# A Nanobody Against the Helices and Loop of a YdhG-like Domain

How do you cover a surface where greasy side chains, exposed backbone and charges of both signs lie side by side? Burying hydrocarbon usually pays, but a polar group stripped of its water needs a new partner. That is the problem posed by our target, a YdhG-like domain-containing protein from Alphaproteobacteria.

Here is the target: MGKSQTVEEFLSALSHRRIDDIRALRRILLGVDPGVSERIKWNAPSFCWAGDDRITMRLHPGDRLELILHRGVKTKDASTFRFVDPTGRIEWAAPDRGVVRINDPEADIEELVALAKAWFAATA

And here is the starting nanobody: EVQLVESGGGLVQAGESLRLSCAASGSISRALQAGWYRQPPGKQREGVAAITLGGTLVYAESVKGRFAISKANAKNTVYLQMNSLRPEDTAVYYCKVIRLRGEYWGQGTQVTVSS

The predicted pose of the binder on its target:
Amino acid sequence: MGKSQTVEEFLSALSHRRIDDIRALRRILLGVDPGVSERIKWNAPSFCWAGDDRITMRLHPGDRLELILHRGVKTKDASTFRFVDPTGRIEWAAPDRGVVRINDPEADIEELVALAKAWFAATA
Amino acid sequence: EVQLVESGGGLVQAGESLRLSCAASGSISRALQAGWYRQPPGKQREGVAAITLGGTLVYAESVKGRFAISKANAKNTVYLQMNSLRPEDTAVYYCKVIRLRGEYWGQGTQVTVSS
């Protein structure tokens, strides 16, 4: 119980009905590129690209499983930010902050990879 | 379950080329990783080259510029083109495929590079 928690330590302690889907989703996101790293941020697994958090899981309340597409903690100017959604599945909360609901990560593996690659590239 | 069968190994002289193939009994298009490992005589198995789920190519430093990994999803086959071979490349070469719900290894193919 140190101050810093690995994603594996977090998941091992997590009580969540969809834990198997969460672990599958984690493997998919890490598999996109060796430059993707992971950490715990905002009490959830967060996937980093180019030195900052870009895709973070939302696991609460209940059995929620979503990906938050974002540009990190600090608010950035989004007036010229443009993103062509390769999946059509993003529910936008802001021009540069979106939510994707995860139903079956294994069934959606190609779509999720395409989305993550595009988001990492657009926000690098 | 996926079965992997390597081929293309053999005895060659230093400076020559070989192309290894790894035929999979199932789809490799959704593999988290597909790649090649090798075990030199008297040494532990080591990674050689891999293709990630996102299509990134990863190489061991000792083979960069000489080896090229590729895959043909339609043929369920992973390739390793090995150029400018050196005696230290002598090893049993193994194909490995990581899927979301399993890791699979081939039985290996011997590559021997004489000086």
């Amino acid at each position: 119980m140190g101050k810093s928690q690995t994603v594996e330590e977090f998941l091992s302690a997590l009580s969540h009905r969809r834990i198997d889907d969460i672990r599958a989703l984690r493997r998919i996101l890490l598999g996109v590129d060796p430059g993707v790293s992971e950490r715990i941020k905002w009490n959830a697994p967060s996937f980093c690209w180019a030195g900052d958090d870009r895709i973070t899981m939302r696991l609460h309340p209940g059995d929620r499983l979503e990906l938050i597409l974002h540009r990190g903690v600090k608010t950035k100017d989004a007036s010229t930010f443009r993103f062509v959604d390769p999946t059509g599945r993003i529910e936008w909360a802001a021009p540069d902050r979106g939510v994707v609901r995860i139903n079956d990560p294994e069934a959606d593996i190609e779509e999720l990879v395409a989305l993550a690659k595009a988001w990492f590239a657009a926000t690098a | 379950e996926v079965q992997l069968v390597e081929s293309g190994g053999g005895l060659v002289q230093a400076g020559e080329s070989l192309r290894l193939s790894c035929a999979a009994s199932g789809s490799i298009s959704r593999a988290l990783q597909a790649g090649w490992y090798r075990q030199p005589p008297g040494k532990q198995r080591e990674g050689v080259a891999a293709i990630t789920l996102g299509g990134t190519l990863v190489y061991a430093e000792s083979v960069k510029g000489r080896f090229a990994i590729s895959k043909a999803n339609a043929k369920n086959t992973v390739y390793l083109q090995m150029n400018s071979l050196r005696p230290e490349d002598t090893a049993v070469y193994y194909c490995k495929v990581i899927r979301l719900r399993g890791e699979y290894w081939g039985q290996g193919t011997q590559v021997t590079v004489s000086s």

Nothing here is measured at the bench; structures and binding effects alike are computed predictions. Numbering runs sequentially along each chain, without an antibody scheme. Each variant makes one swap in the template, meaning the best design so far.

## The CDRs against the helices

We begin in CDR3 with L100E. The binder's Leu100 rests against the target's Ala24, Arg27 and Glu106, and its backbone hydrogen-bonds to Arg27. The calculation strongly disfavors this variant. No reliable binding mode emerges, perhaps because a carboxylate suits neither a partly nonpolar site nor an acidic neighbor.

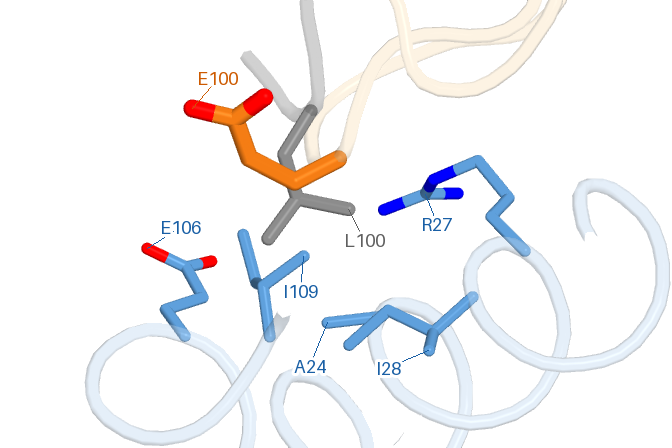
L100E, with the old side chain in gray, the new one in orange, and target residues including Ala24, Arg27 and Glu106 in blue. In every panel, a dashed line is a polar contact in that particular model; a bond that most other predictions lack is treated as absent in the text.

In CDR1, L32W replaces a leucine lying against the target's Arg27. This swap is expected to reduce affinity sharply. The nanobody cannot be placed with confidence, so we can only suspect that the indole is too bulky.

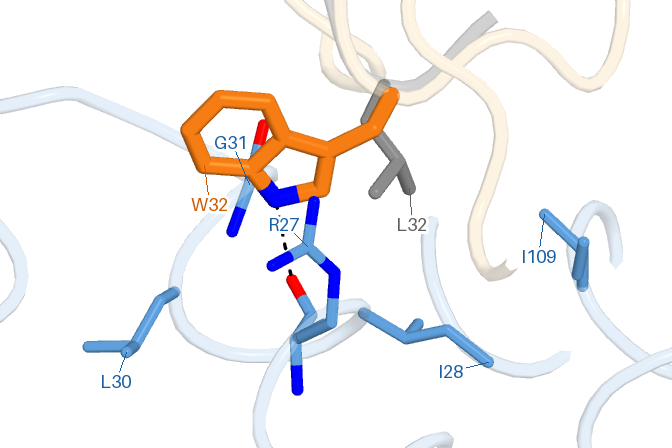
L32W beside target residues Arg27, Ile28 and Gly31.

Now take L53R, in CDR2. The leucine touches the target's Ile28, Gly31, Ile109 and Val113, and shares a backbone hydrogen bond with Gly31. The swap is favored by the calculation and enters the template.

The arginine forms a salt bridge with the target's Glu110, and the nanobody shifts. Its Gln33, Ala50 and Ile98 now meet the target's Gly31, Pro34 and Arg27, respectively, while its Arg30 and Gly54 lose hydrogen bonds to the target's Glu106 and Lys117. The gain may reflect this whole rearrangement, with a long cationic chain near an acidic patch, more than any single bond.

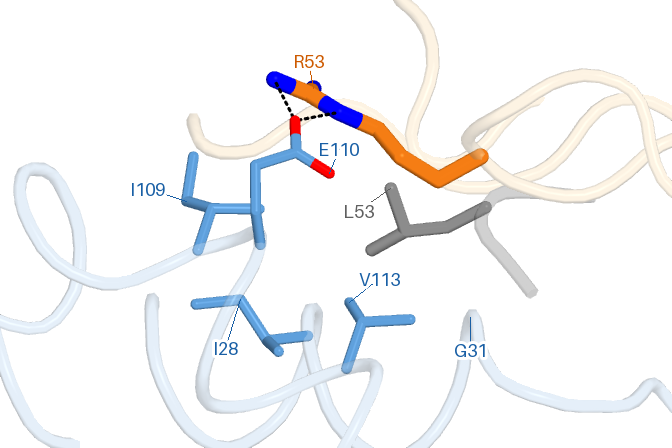
L53R among target residues Ile28, Gly31, Ile109, Glu110 and Val113.

With L100V we shorten a leucine that now sits among the target's Ala24, Ile28, Glu106 and Ile109. We expect reduced affinity, so leucine stays. Valine keeps the backbone hydrogen bond to the target's Arg27 and most of the packing but loses Ile28, which suggests that reach matters.

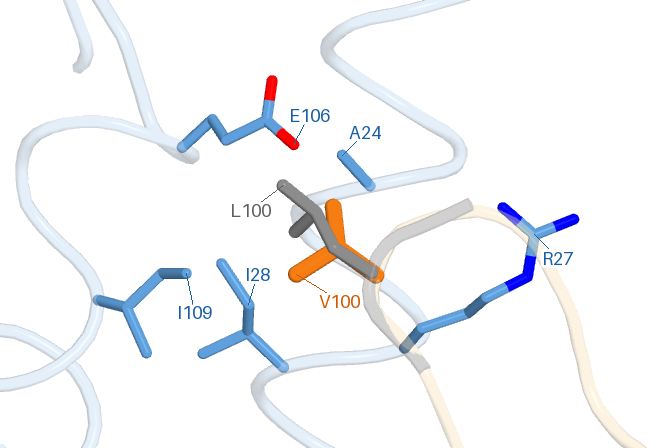
L100V with target residues Ala24, Ile28, Glu106 and Ile109.

## Around the target's loop and its flanking helices

T56E changes a CDR2 threonine that only grazes the target's Lys117. This variant is expected to enhance affinity, and it becomes the template. The glutamate makes a salt bridge with that lysine, so the likely benefit is a marginal contact turned into a charge pair.

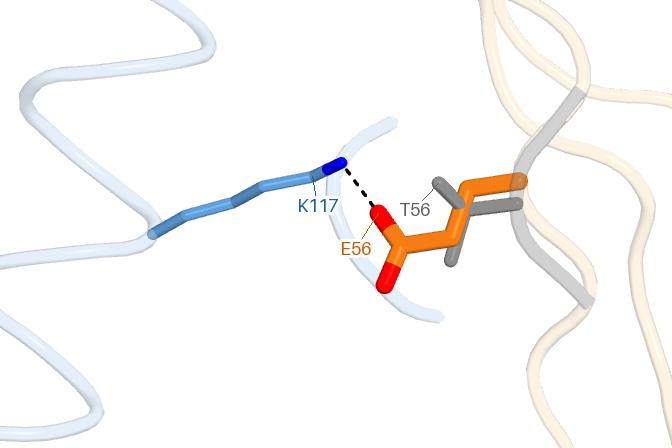
T56E and the target's Lys117.

Back in CDR3, I98Q replaces an isoleucine nestled against the target's Arg27 and Leu30. It is heavily disfavored by the calculation, and no convincing complex appears. A polar amide is probably a poor cover for leucine and the hydrocarbon stem of arginine.

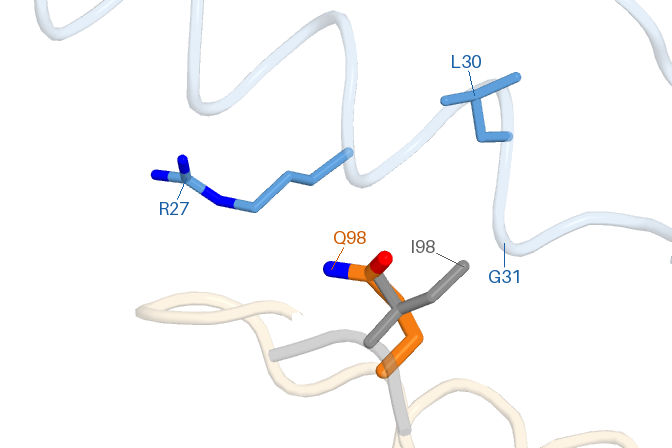
I98Q near target residues Arg27, Leu30 and Gly31.

What about Q33S? This CDR1 glutamine hydrogen-bonds to the backbone of the target's Leu30 and Gly31, and leans on Gly31. Predicted affinity is essentially unchanged, and the template stands. Serine keeps the glycine contact without the hydrogen bonds, so those bonds may do little more than repay the cost of displacing water.

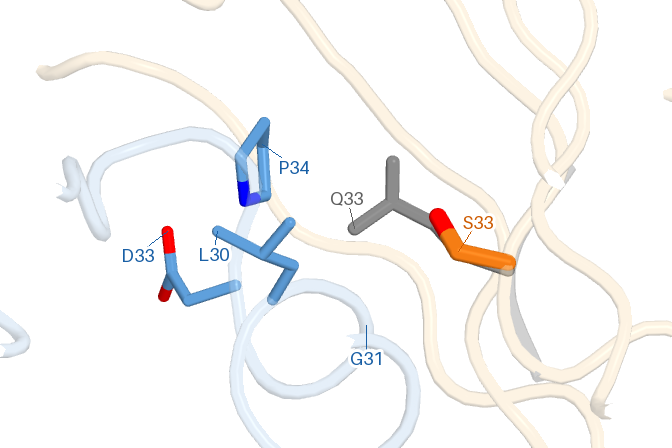
Q33S facing target residues Leu30, Gly31, Asp33 and Pro34.

L100W puts an aromatic side chain where leucine contacts the target's Ala24, Ile28, Glu106 and Ile109. The swap is expected to reduce affinity greatly. There is no trustworthy pose to inspect, but tryptophan plausibly exceeds the space available.

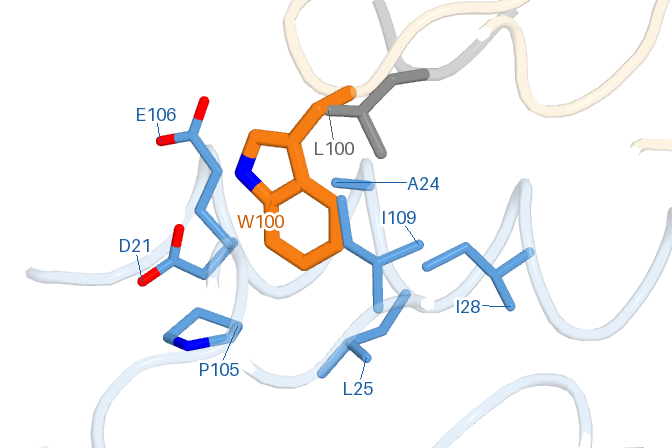
L100W with target residues including Ala24, Ile28, Glu106 and Ile109.

In V58S, we exchange a CDR2 valine that rests on the target's Pro34. The calculation disfavors this by a wide margin. Serine still touches the proline, but the binder's Gln33, Tyr37 and Arg53 lose their packing against the target's Gly31, Pro34 and Ile109, respectively. The binder's Glu56 also comes near the target's like-charged Asp33. Valine may therefore help seat the whole interface.

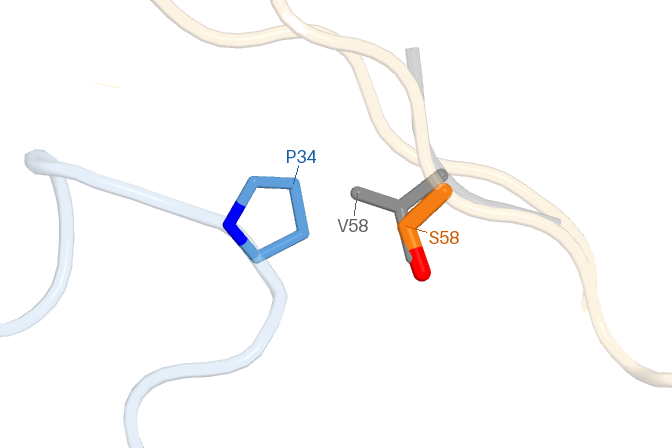
V58S at the target's Pro34, with the old binder laid onto the new pose.

L100D brings a short acid to the leucine's place among the target's Ala24, Ile28, Glu106 and Ile109. A large reduction in affinity is expected. As with glutamate, the binding mode is unresolved, and burying negative charge beside the target's Glu106 is a likely cause.

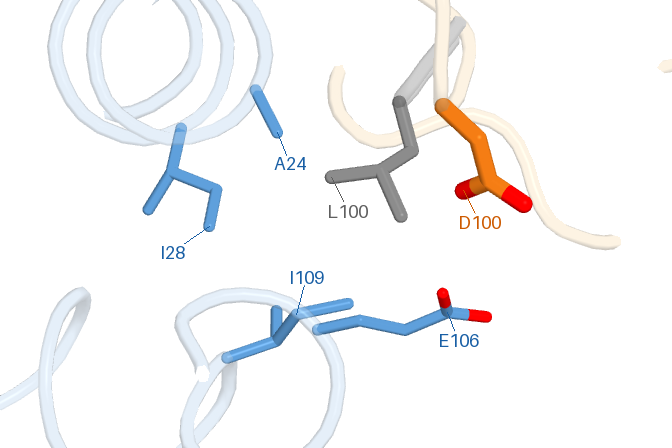
L100D laid onto the earlier design's pose, with target residues Ala24, Ile28, Glu106 and Ile109.

Q33L returns to the glutamine that bonds to the target's backbone at Leu30 and Gly31. The calculation favors leucine, and we carry it forward. It lies against the target's Gly31 and also reaches Pro34. Nonpolar coverage here seems worth more than the hydrogen bonds given up.

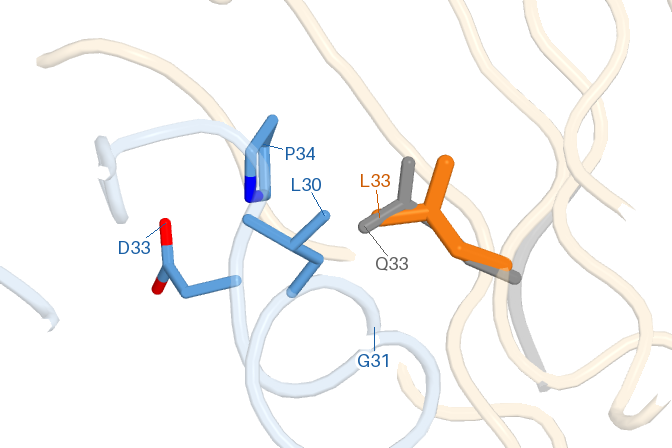
Q33L alongside target residues Leu30, Gly31, Asp33 and Pro34.

On this updated template comes L100W again, with the leucine still touching the target's Ala24, Ile28, Glu106 and Ile109. The variant is strongly disfavored by the calculation. It again yields no dependable complex, consistent with a size limit that the CDR1 swap does not relieve.

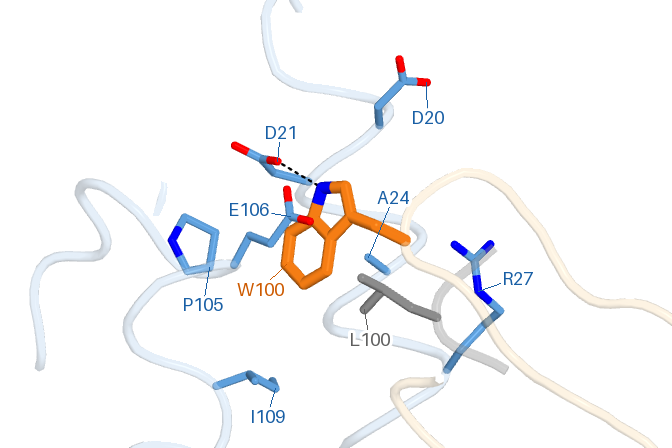
L100W with target residues including Ala24, Arg27, Glu106 and Ile109.

L33A trims the leucine that spans the target's Gly31 and Pro34. This is expected to reduce affinity substantially. Alanine reaches only the glycine, and the binder's Glu103 loses its salt bridge to the target's Arg26. Uncovering the proline probably contributes, although serine was about as good as glutamine here, so small size alone may not explain so steep a drop.

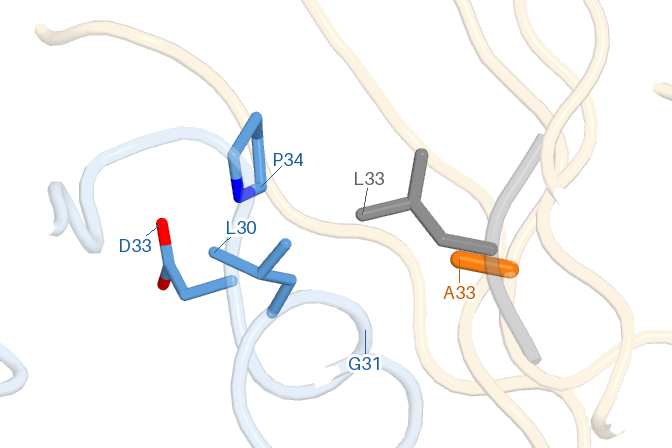
L33A opposite target residues Leu30, Gly31, Asp33 and Pro34.

Consider L100P, which puts a ring in place of the leucine contacting the target's Ala24, Ile28, Glu106 and Ile109. The calculation disfavors it. The backbone hydrogen bond to the target's Arg27 survives, but packing remains only with Glu106. Like valine, proline appears too short to fill the site.

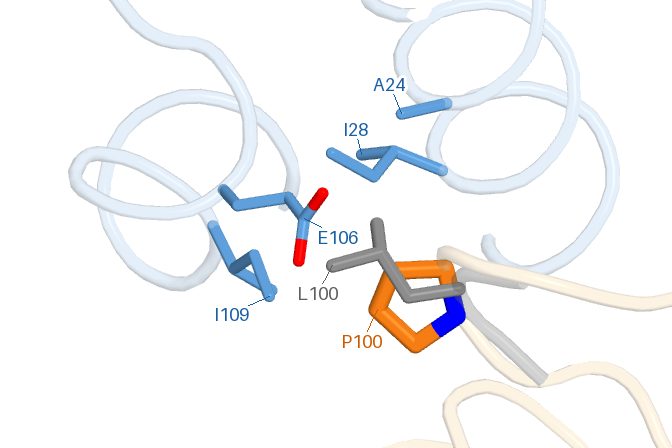
L100P amid target residues Ala24, Ile28, Glu106 and Ile109.

A50M lengthens a CDR2 alanine that touches the target's Pro34. Affinity is expected to be much reduced. Methionine still meets the proline, but the binder's Leu33 and Tyr37 lose it, and the binder's Ile98 leaves the target's Leu30. The longer chain may be propping the surfaces apart.

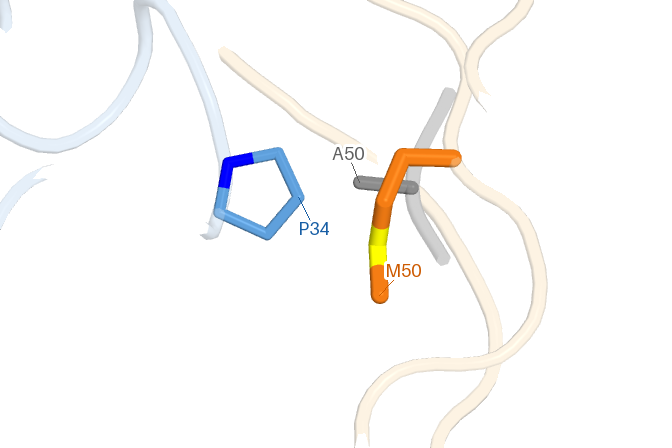
A50M next to the target's Pro34.

## The charged rim

E103W replaces a CDR3 glutamate that forms a salt bridge with the target's Arg26. The calculation has no real preference, so glutamate stays. Tryptophan lies across the target's Arg26, Arg27 and Leu30, and that packing may roughly offset the lost charge pair.

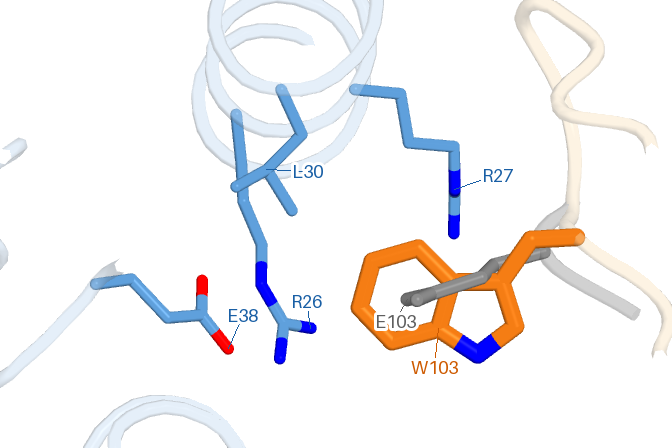
E103W with target residues Arg26, Arg27 and Leu30.

R53K exchanges the arginine that touches the target's Ile109 and pairs with its Glu110. Little change in affinity is expected, and the template keeps arginine. Lysine retains the isoleucine contact without the salt bridge, suggesting that a long, positive side chain serves here even without that particular bond.

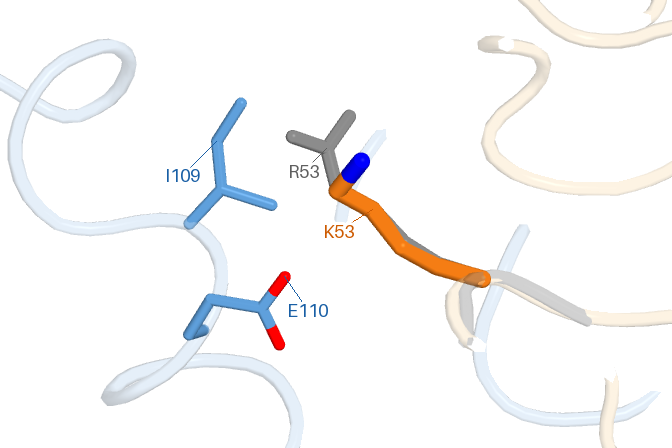
R53K beside target residues Ile109 and Glu110.

## The interface as a whole

The best design carries L53R+T56E+Q33L. The calculation strongly favors it over the starting nanobody, and its interface is predicted with confidence.

Here is its sequence: EVQLVESGGGLVQAGESLRLSCAASGSISRALLAGWYRQPPGKQREGVAAITRGGELVYAESVKGRFAISKANAKNTVYLQMNSLRPEDTAVYYCKVIRLRGEYWGQGTQVTVSS

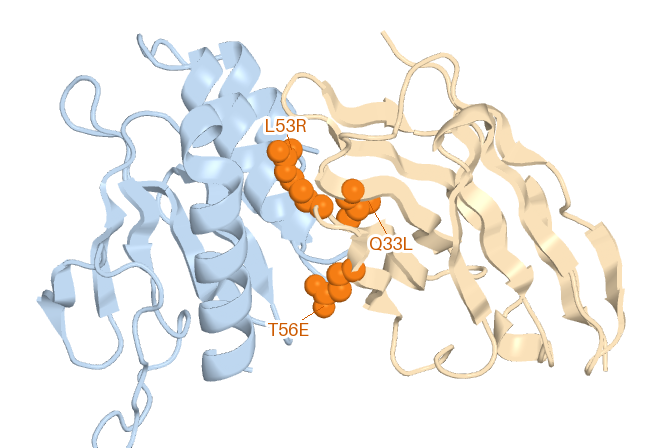
The final complex, with the target in pale blue, the binder in pale orange, and side chains that differ from the start as orange spheres.

So what does this target want? The predictions favor a closely fitted nonpolar center. On the helices, that means leucine at binder position 100, with the binder's Leu32 and Ile98 against the target's Arg27. Around the target's Pro34, it means the binder's Leu33, Val58 and a small Ala50, joined by framework Tyr37, which no variant tests.

At the rim, the predictions favor an acid at binder position 56, facing the target's Lys117, and arginine or lysine at binder position 53. Binder position 103 accepts either glutamate or tryptophan. What they discourage in the binder is acid or shortened reach at 100, polar replacements at 58 and 98, alanine at 33, and extra bulk at 32, 50 or 100.